Fitting a minibinder to an aromatic, lysine-flanked helical surface

The chemical problem at this site is to cover a greasy surface while living with the charges beside it. Tyrosine, phenylalanine, tryptophan and leucine side chains sit on neighbouring helices, with lysines nearby whose long stems can be packed against but whose charged tips need water or a polar partner. The target is a kanamycin nucleotidyltransferase C-terminal domain-containing protein from Bacillaceae, and the binder is a helical miniprotein of 63 residues.

Target: MISKATNIELEWSVKSDVLYTCKVLYDLTNFYEELRETVKEAEELIDLNSLFKDAITDMYEHVYKLFLLSETVTIIAQEARLVAYWAVMSVGLKNKHTFLSSRTMYKECFELDSLSEAFEQRIRGLLSLKTDVQNLKKNVGELWVATLNWAGISKKDLSFL

Starting binder: SEEERKKEIKEEAEKMFKEYKKKNGDGSSESKLKAFKYVLRYLKENGLPPIEAFLFALENYIQ

All structures and binding effects here are computed, not measured. Each mutant is built on, and compared with, the best design so far, which I call the template. The first template is the starting binder, which the prediction cannot place on the target with confidence.

For L58A, in the binder's third helix, the predicted verdict is detrimental. The replacement trims a leucine to a methyl group, but neither version docks convincingly, so there are no trustworthy contacts to explain the drop. Leu58 stays.

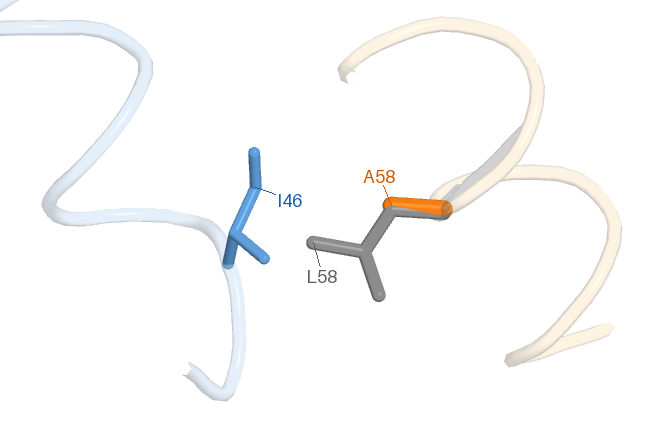
L58A, with the old binder laid onto the new pose near target Ile46; the old side chain is gray, the new one orange and the target blue. These views use one predicted model apiece and draw its polar contacts as dashes; only those that persist from model to model count as bonds in the text.

Our model estimates that I51P boosts binding greatly. The binder now has a defined position, with Pro51, at the start of the third helix, resting against target Tyr60, Leu158 and Leu161. Proline is comfortable in the first turn of a helix, and I infer that it steadies the backbone while offering a compact nonpolar ring to this patch. This mutant becomes the template.

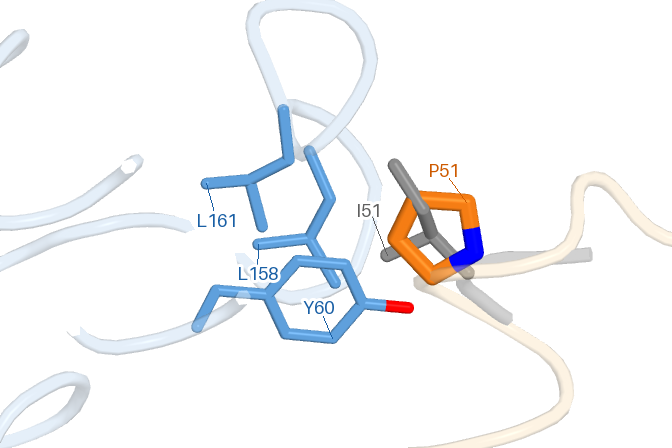
I51P beside target Tyr60, Leu158 and Leu161.

K7E/G27N/F36L in the binder is expected to leave affinity about where it is. Position 7, in the first helix, has no lasting contact either way, and Asn27, in a loop, only brushes target Gln134. In the second helix, Phe36 lies against target Phe67 and Leu68, whereas leucine keeps just Phe67. That loss appears tolerable in this combination, but nothing is carried forward.

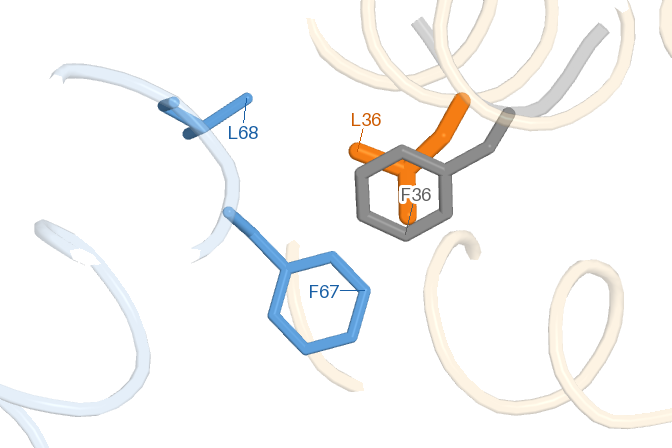
F36L beside target Phe67 and Leu68.

Mutant S29E behaves in the prediction much like the template. Serine and glutamate at this second-helix position both lean on target Gln134, so the added length and charge find no new partner. The template is unchanged.

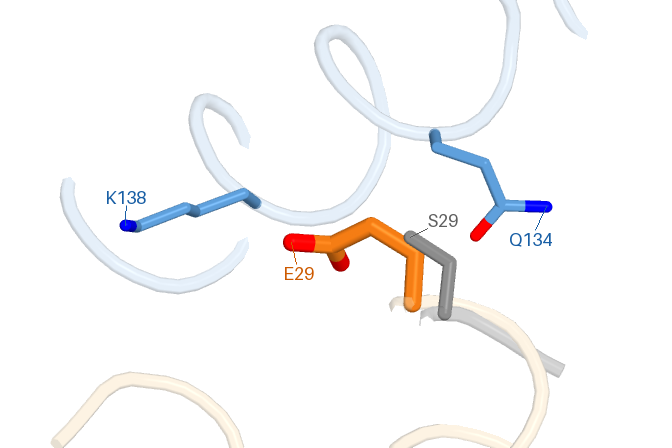
S29E beside target Gln134 and Lys138.

Carrying E52M/F54M/L58E, the binder forms a predicted interaction far weaker than the template's, and it no longer docks reliably. All three sit in the third helix. Glu52 only grazes target Lys155 and Leu158, but Phe54 spans target Tyr60, Val63, Tyr64, Phe67 and Leu68, and Leu58 meets target Phe67, Gly141 and Trp144. A carboxylate in that last, nonpolar setting would be costly to strip of water. That makes Glu58 my suspect, though the three replacements are not separated, and all are dropped.

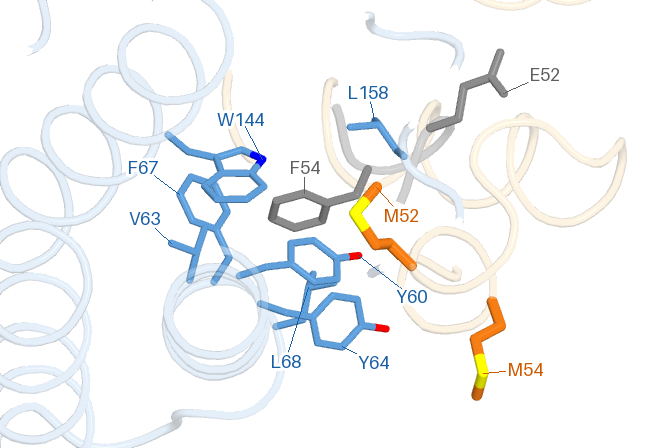
F54M and E52M laid onto the earlier design's pose, with target Tyr60, Val63, Tyr64, Phe67, Leu68, Trp144 and Leu158.

The computed verdict on K44I/Y61Q is strongly detrimental, and the docking becomes uncertain. In the template, Lys44 of the second helix hardly reaches target Tyr64, while Tyr61 of the third lies against target Phe67 and hydrogen bonds to Gln134. Glutamine can hydrogen bond but has no ring to pack, so losing the tyrosine is the likelier cause, although Ile44 may contribute. Neither is kept.

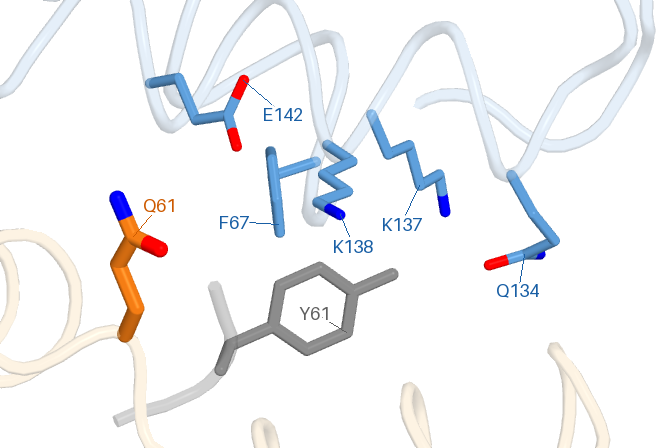
Y61Q laid onto the earlier design's pose, with target Phe67, Gln134, Lys137, Lys138 and Glu142.

Our model estimates that S28T/Y38V/L40F improves binding. Loop position 28 and second-helix position 38 stay clear of the target before and after. The visible change is at 40, also in the second helix, where leucine touches target Leu68 and phenylalanine reaches Tyr64 as well. A broader ring covering more of the aromatic surface is a plausible reason, but the other two could act through the binder's fold. All three enter the template.

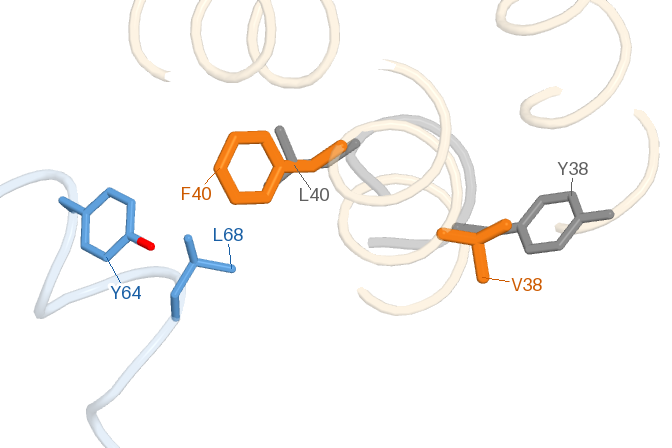
L40F and Y38V, with target Tyr64 and Leu68.

K44E/E52A/I62V is expected to lower affinity sharply. Position 44 now has no lasting target contact as either residue, and Ala52 skims target Lys155 and Leu158 just as glutamate does. Near the end of the third helix, Ile62 lies on target Gly141, Glu142 and Val145, and the shorter valine loses Val145. That seems little for so large a drop, and the contacts do not fully explain it. The template stands.

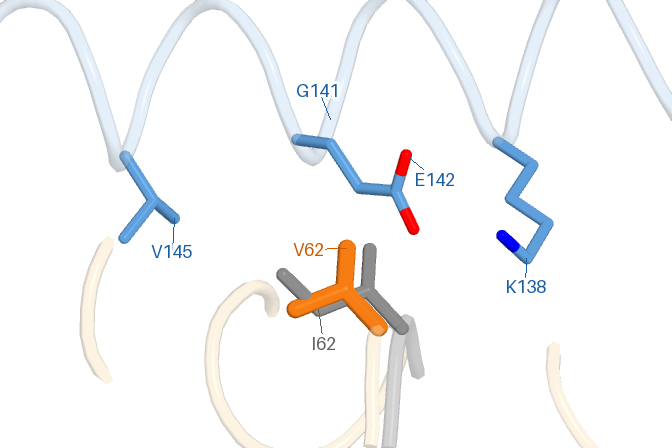
I62V beside target Lys138, Gly141, Glu142 and Val145.

Mutant S29E/L58V behaves in the model as an improved binder. Glu29 leans on target Gln134 as serine does. Valine at 58 gives up leucine's contacts with target Phe67 and Trp144 and keeps Gly141. Since S29E alone is neutral on an earlier template, I suspect the valine, which may let the helix settle against the flat spot a glycine leaves. Smaller is not simply better, given the alanine result in the undocked starting binder. Both replacements are kept.

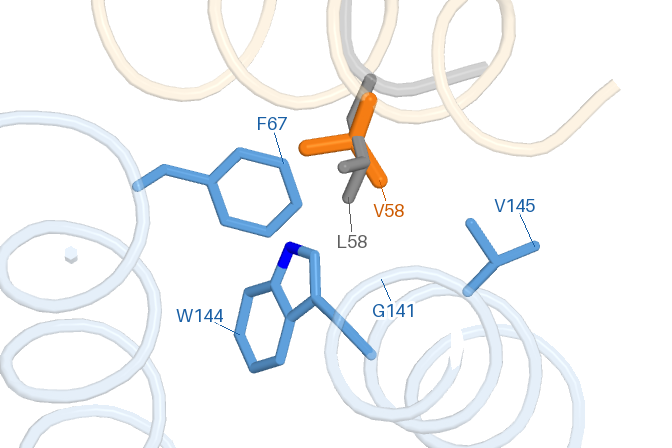
L58V beside target Phe67, Gly141, Trp144 and Val145.

Carrying Y20V/L33S/P49Q, the binder forms a stronger predicted interaction than the template does. Position 20, in the first helix, and 49, in a loop, remain off the interface. In the second helix, Leu33 grazes target Phe67 and Lys137, and serine only Lys137. The gains are nearby: binder Glu29 now lies against target Val133 and Lys137, and binder Lys32 hydrogen bonds to target Gln134, although binder Leu55 loses target Leu158. Perhaps the smaller serine lets this end of the helix move in, but it is not tested alone. This is the new template.

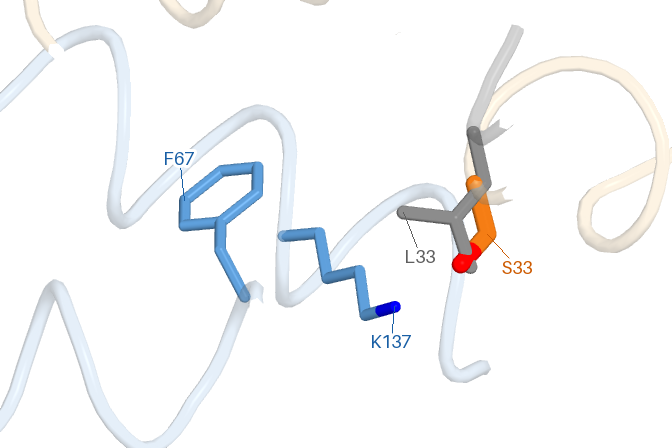
L33S beside target Phe67 and Lys137.

For F54M, the predicted verdict is inconsequential. Methionine keeps target Tyr60, Val63 and Tyr64, and trades Phe67 and Leu68 for Trp144. Binder Val58 picks up target Phe67 and binder Ser33 hydrogen bonds to target Lys137, while binder Lys32 stops packing against target Gln134. A flexible nonpolar chain evidently serves here, which suggests that methionine is not the main culprit in E52M/F54M/L58E. Phe54 stays.

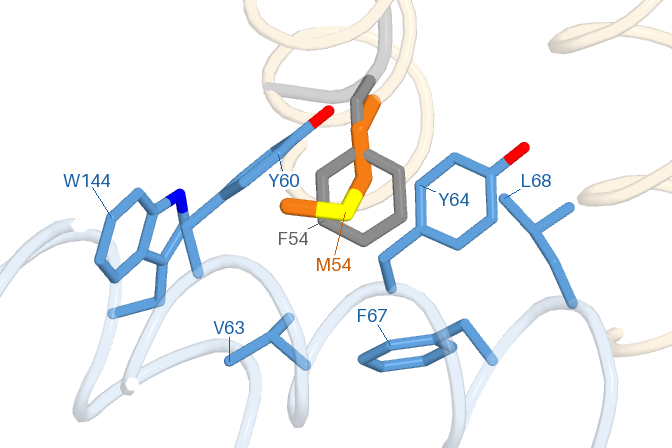
F54M among target Tyr60, Val63, Tyr64, Phe67, Leu68 and Trp144.

Our model estimates that K37E makes no real difference to binding. Lys37, in the second helix, just reaches target Phe67 and Leu68, and glutamate only brushes Leu68. The hydrogen bond from binder Ser33 to target Lys137 appears again. Indifference to a charge reversal suggests a position at the wet rim of the interface. The replacement is not kept.

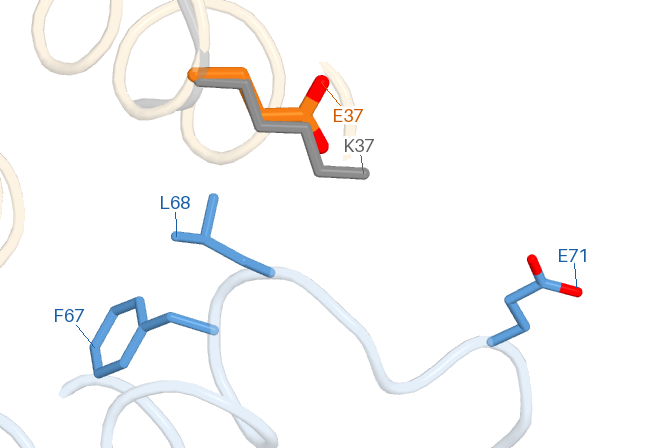
K37E near target Phe67, Leu68 and Glu71.

K37R in the binder is expected to leave affinity essentially intact. Where lysine only skims the target, arginine packs against target Leu68 and hydrogen bonds to its backbone, and the Ser33 bond recurs. An exposed hydrogen bond largely replaces one to water, which may be why the closer contact earns nothing. Lys37 remains.

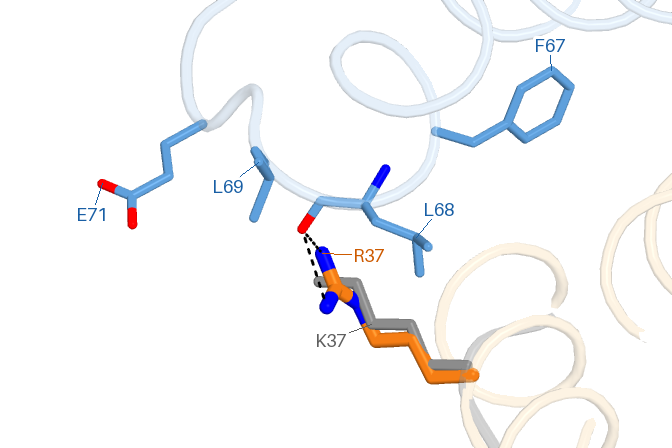
K37R near target Phe67, Leu68, Leu69 and Glu71.

Mutant K32R/P51K behaves in the prediction as a compromised binder. Arg32 still touches target Gln134 but loses lysine's hydrogen bond, and it brings its positive charge close to target Lys138. Lys51 keeps proline's partners, target Tyr60, Leu158 and Leu161, and adds a hydrogen bond to the Leu161 backbone. Elsewhere, binder Glu29 leaves target Lys137, Ser33 bonds to it, and Leu55 regains target Leu158. Charge repulsion, the loss of proline's rigidity, or both could be responsible. Neither replacement goes forward.

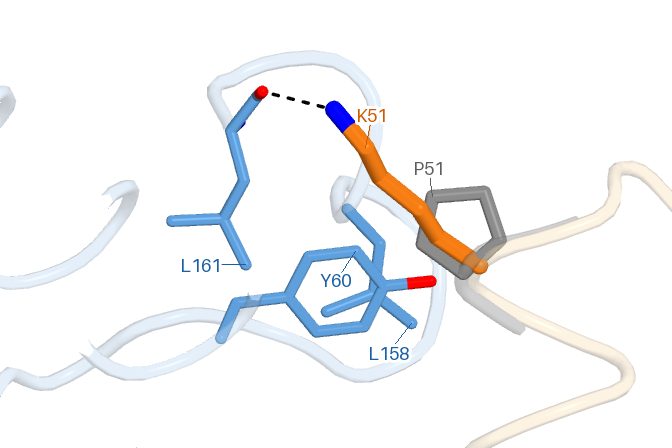
P51K beside target Tyr60, Leu158 and Leu161.

Carrying P50K/F54L, the binder forms a predicted interaction that about matches the template's. At the head of the third helix, Pro50 grazes target Tyr60, whereas lysine lies against Tyr64. Leu54 holds target Tyr60, Val63 and Tyr64 but not Phe67 or Leu68. Binder Val58 again takes up Phe67, and binder Lys37 forms a salt bridge with target Glu71. Gains and losses seem to cancel, and the template is retained.

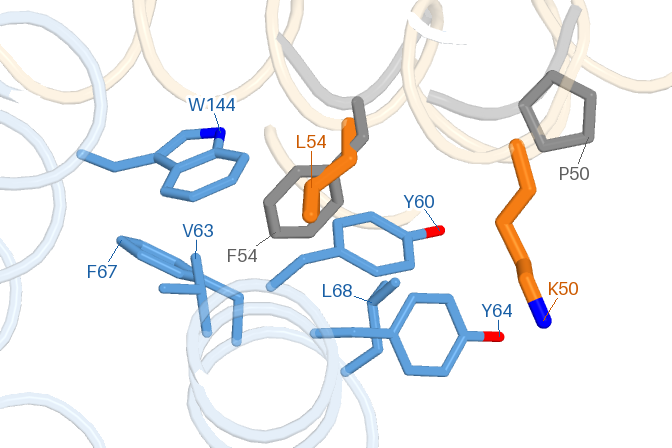
F54L and P50K, with target Tyr60, Val63, Tyr64, Phe67, Leu68 and Trp144.

The computed verdict on F36I/P51I/E59R is detrimental. Ile36 keeps target Phe67 but loses Leu68, and Ile51 touches the same residues as proline. In the third helix, Glu59 forms a salt bridge with target Lys155, whereas arginine only brushes target Val145 and Asn149. Lys155 pairs with binder Glu52 instead and loses binder Leu55, while Val58 gains target Phe67. Given the earlier effect of I51P, I suspect the missing proline, although the binder still docks without it and the other replacements may share the blame. All are discarded.

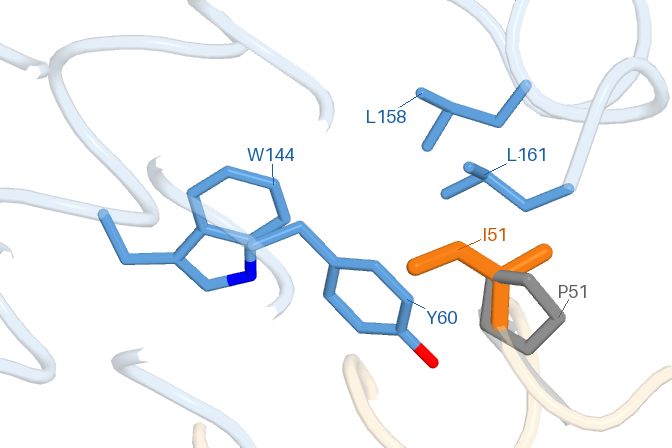
P51I beside target Tyr60, Trp144, Leu158 and Leu161.

Our model estimates that E59H leaves binding much the same. The salt bridge to target Lys155 goes, and histidine rests against target Val145 instead. Either the exposed ion pair is worth little or the new packing makes up for it. Glu59 stays.

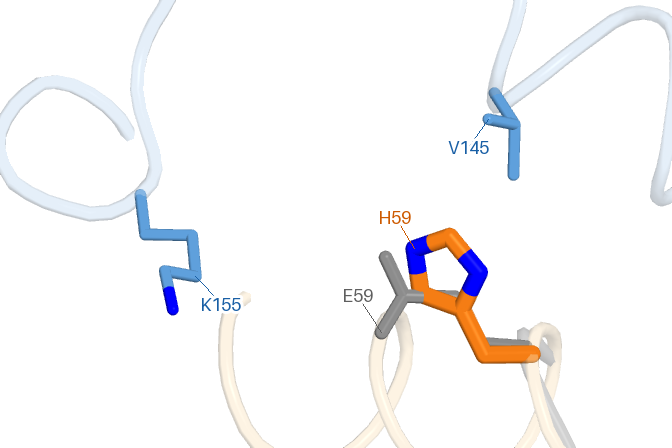
E59H between target Val145 and Lys155.

The best design overall is therefore the template carrying Y20V/S28T/S29E/L33S/Y38V/L40F/P49Q/I51P/L58V. It is predicted to bind far better than the starting binder, with a confidently modelled interface.

Final binder: SEEERKKEIKEEAEKMFKEVKKKNGDGTEESKSKAFKVVFRYLKENGLQPPEAFLFAVENYIQ

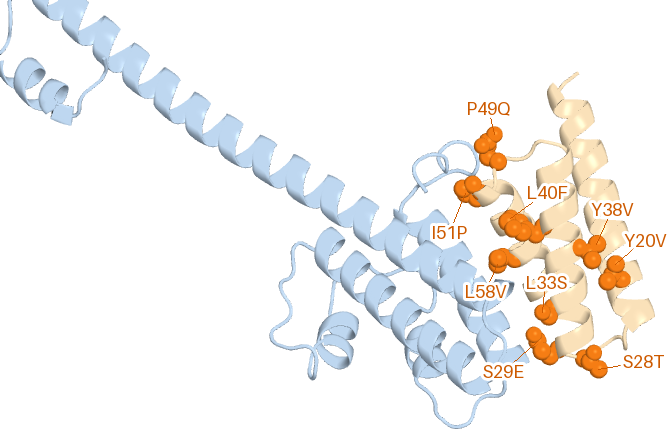
The final complex, with the target pale blue, the binder pale orange and the side chains that differ from the start as orange spheres.

What the predictions favor against this target is a nonpolar face built from the binder's second and third helices. Proline at 51, against target Tyr60, Leu158 and Leu161, is the clearest single gain. Position 54 suits a sizeable hydrophobe over target Tyr60, Val63 and Tyr64, with phenylalanine, methionine and leucine all serving. Phenylalanines at 36 and 40 cover target Tyr64, Phe67 and Leu68, and Leu55 meets target Leu148 and Lys155. A compact valine at 58 fits opposite target Gly141, with Tyr61 against target Phe67, Lys137 and Lys138, and Ile62 against target Lys138, Gly141 and Glu142.

At the polar edge, the favored arrangement has Glu29 in a salt bridge with target Lys137, Lys32 and the Gly27 backbone hydrogen bonding to target Gln134, and a small serine at 33. Position 37 accepts either charge, and the salt bridge from 59 can be traded for packing. The changes to avoid, mostly inferred from combined replacements, are a charge at 58, loss of the ring at 61, a shorter side chain at 62, arginine at 32 near target Lys138, and giving up the proline at 51.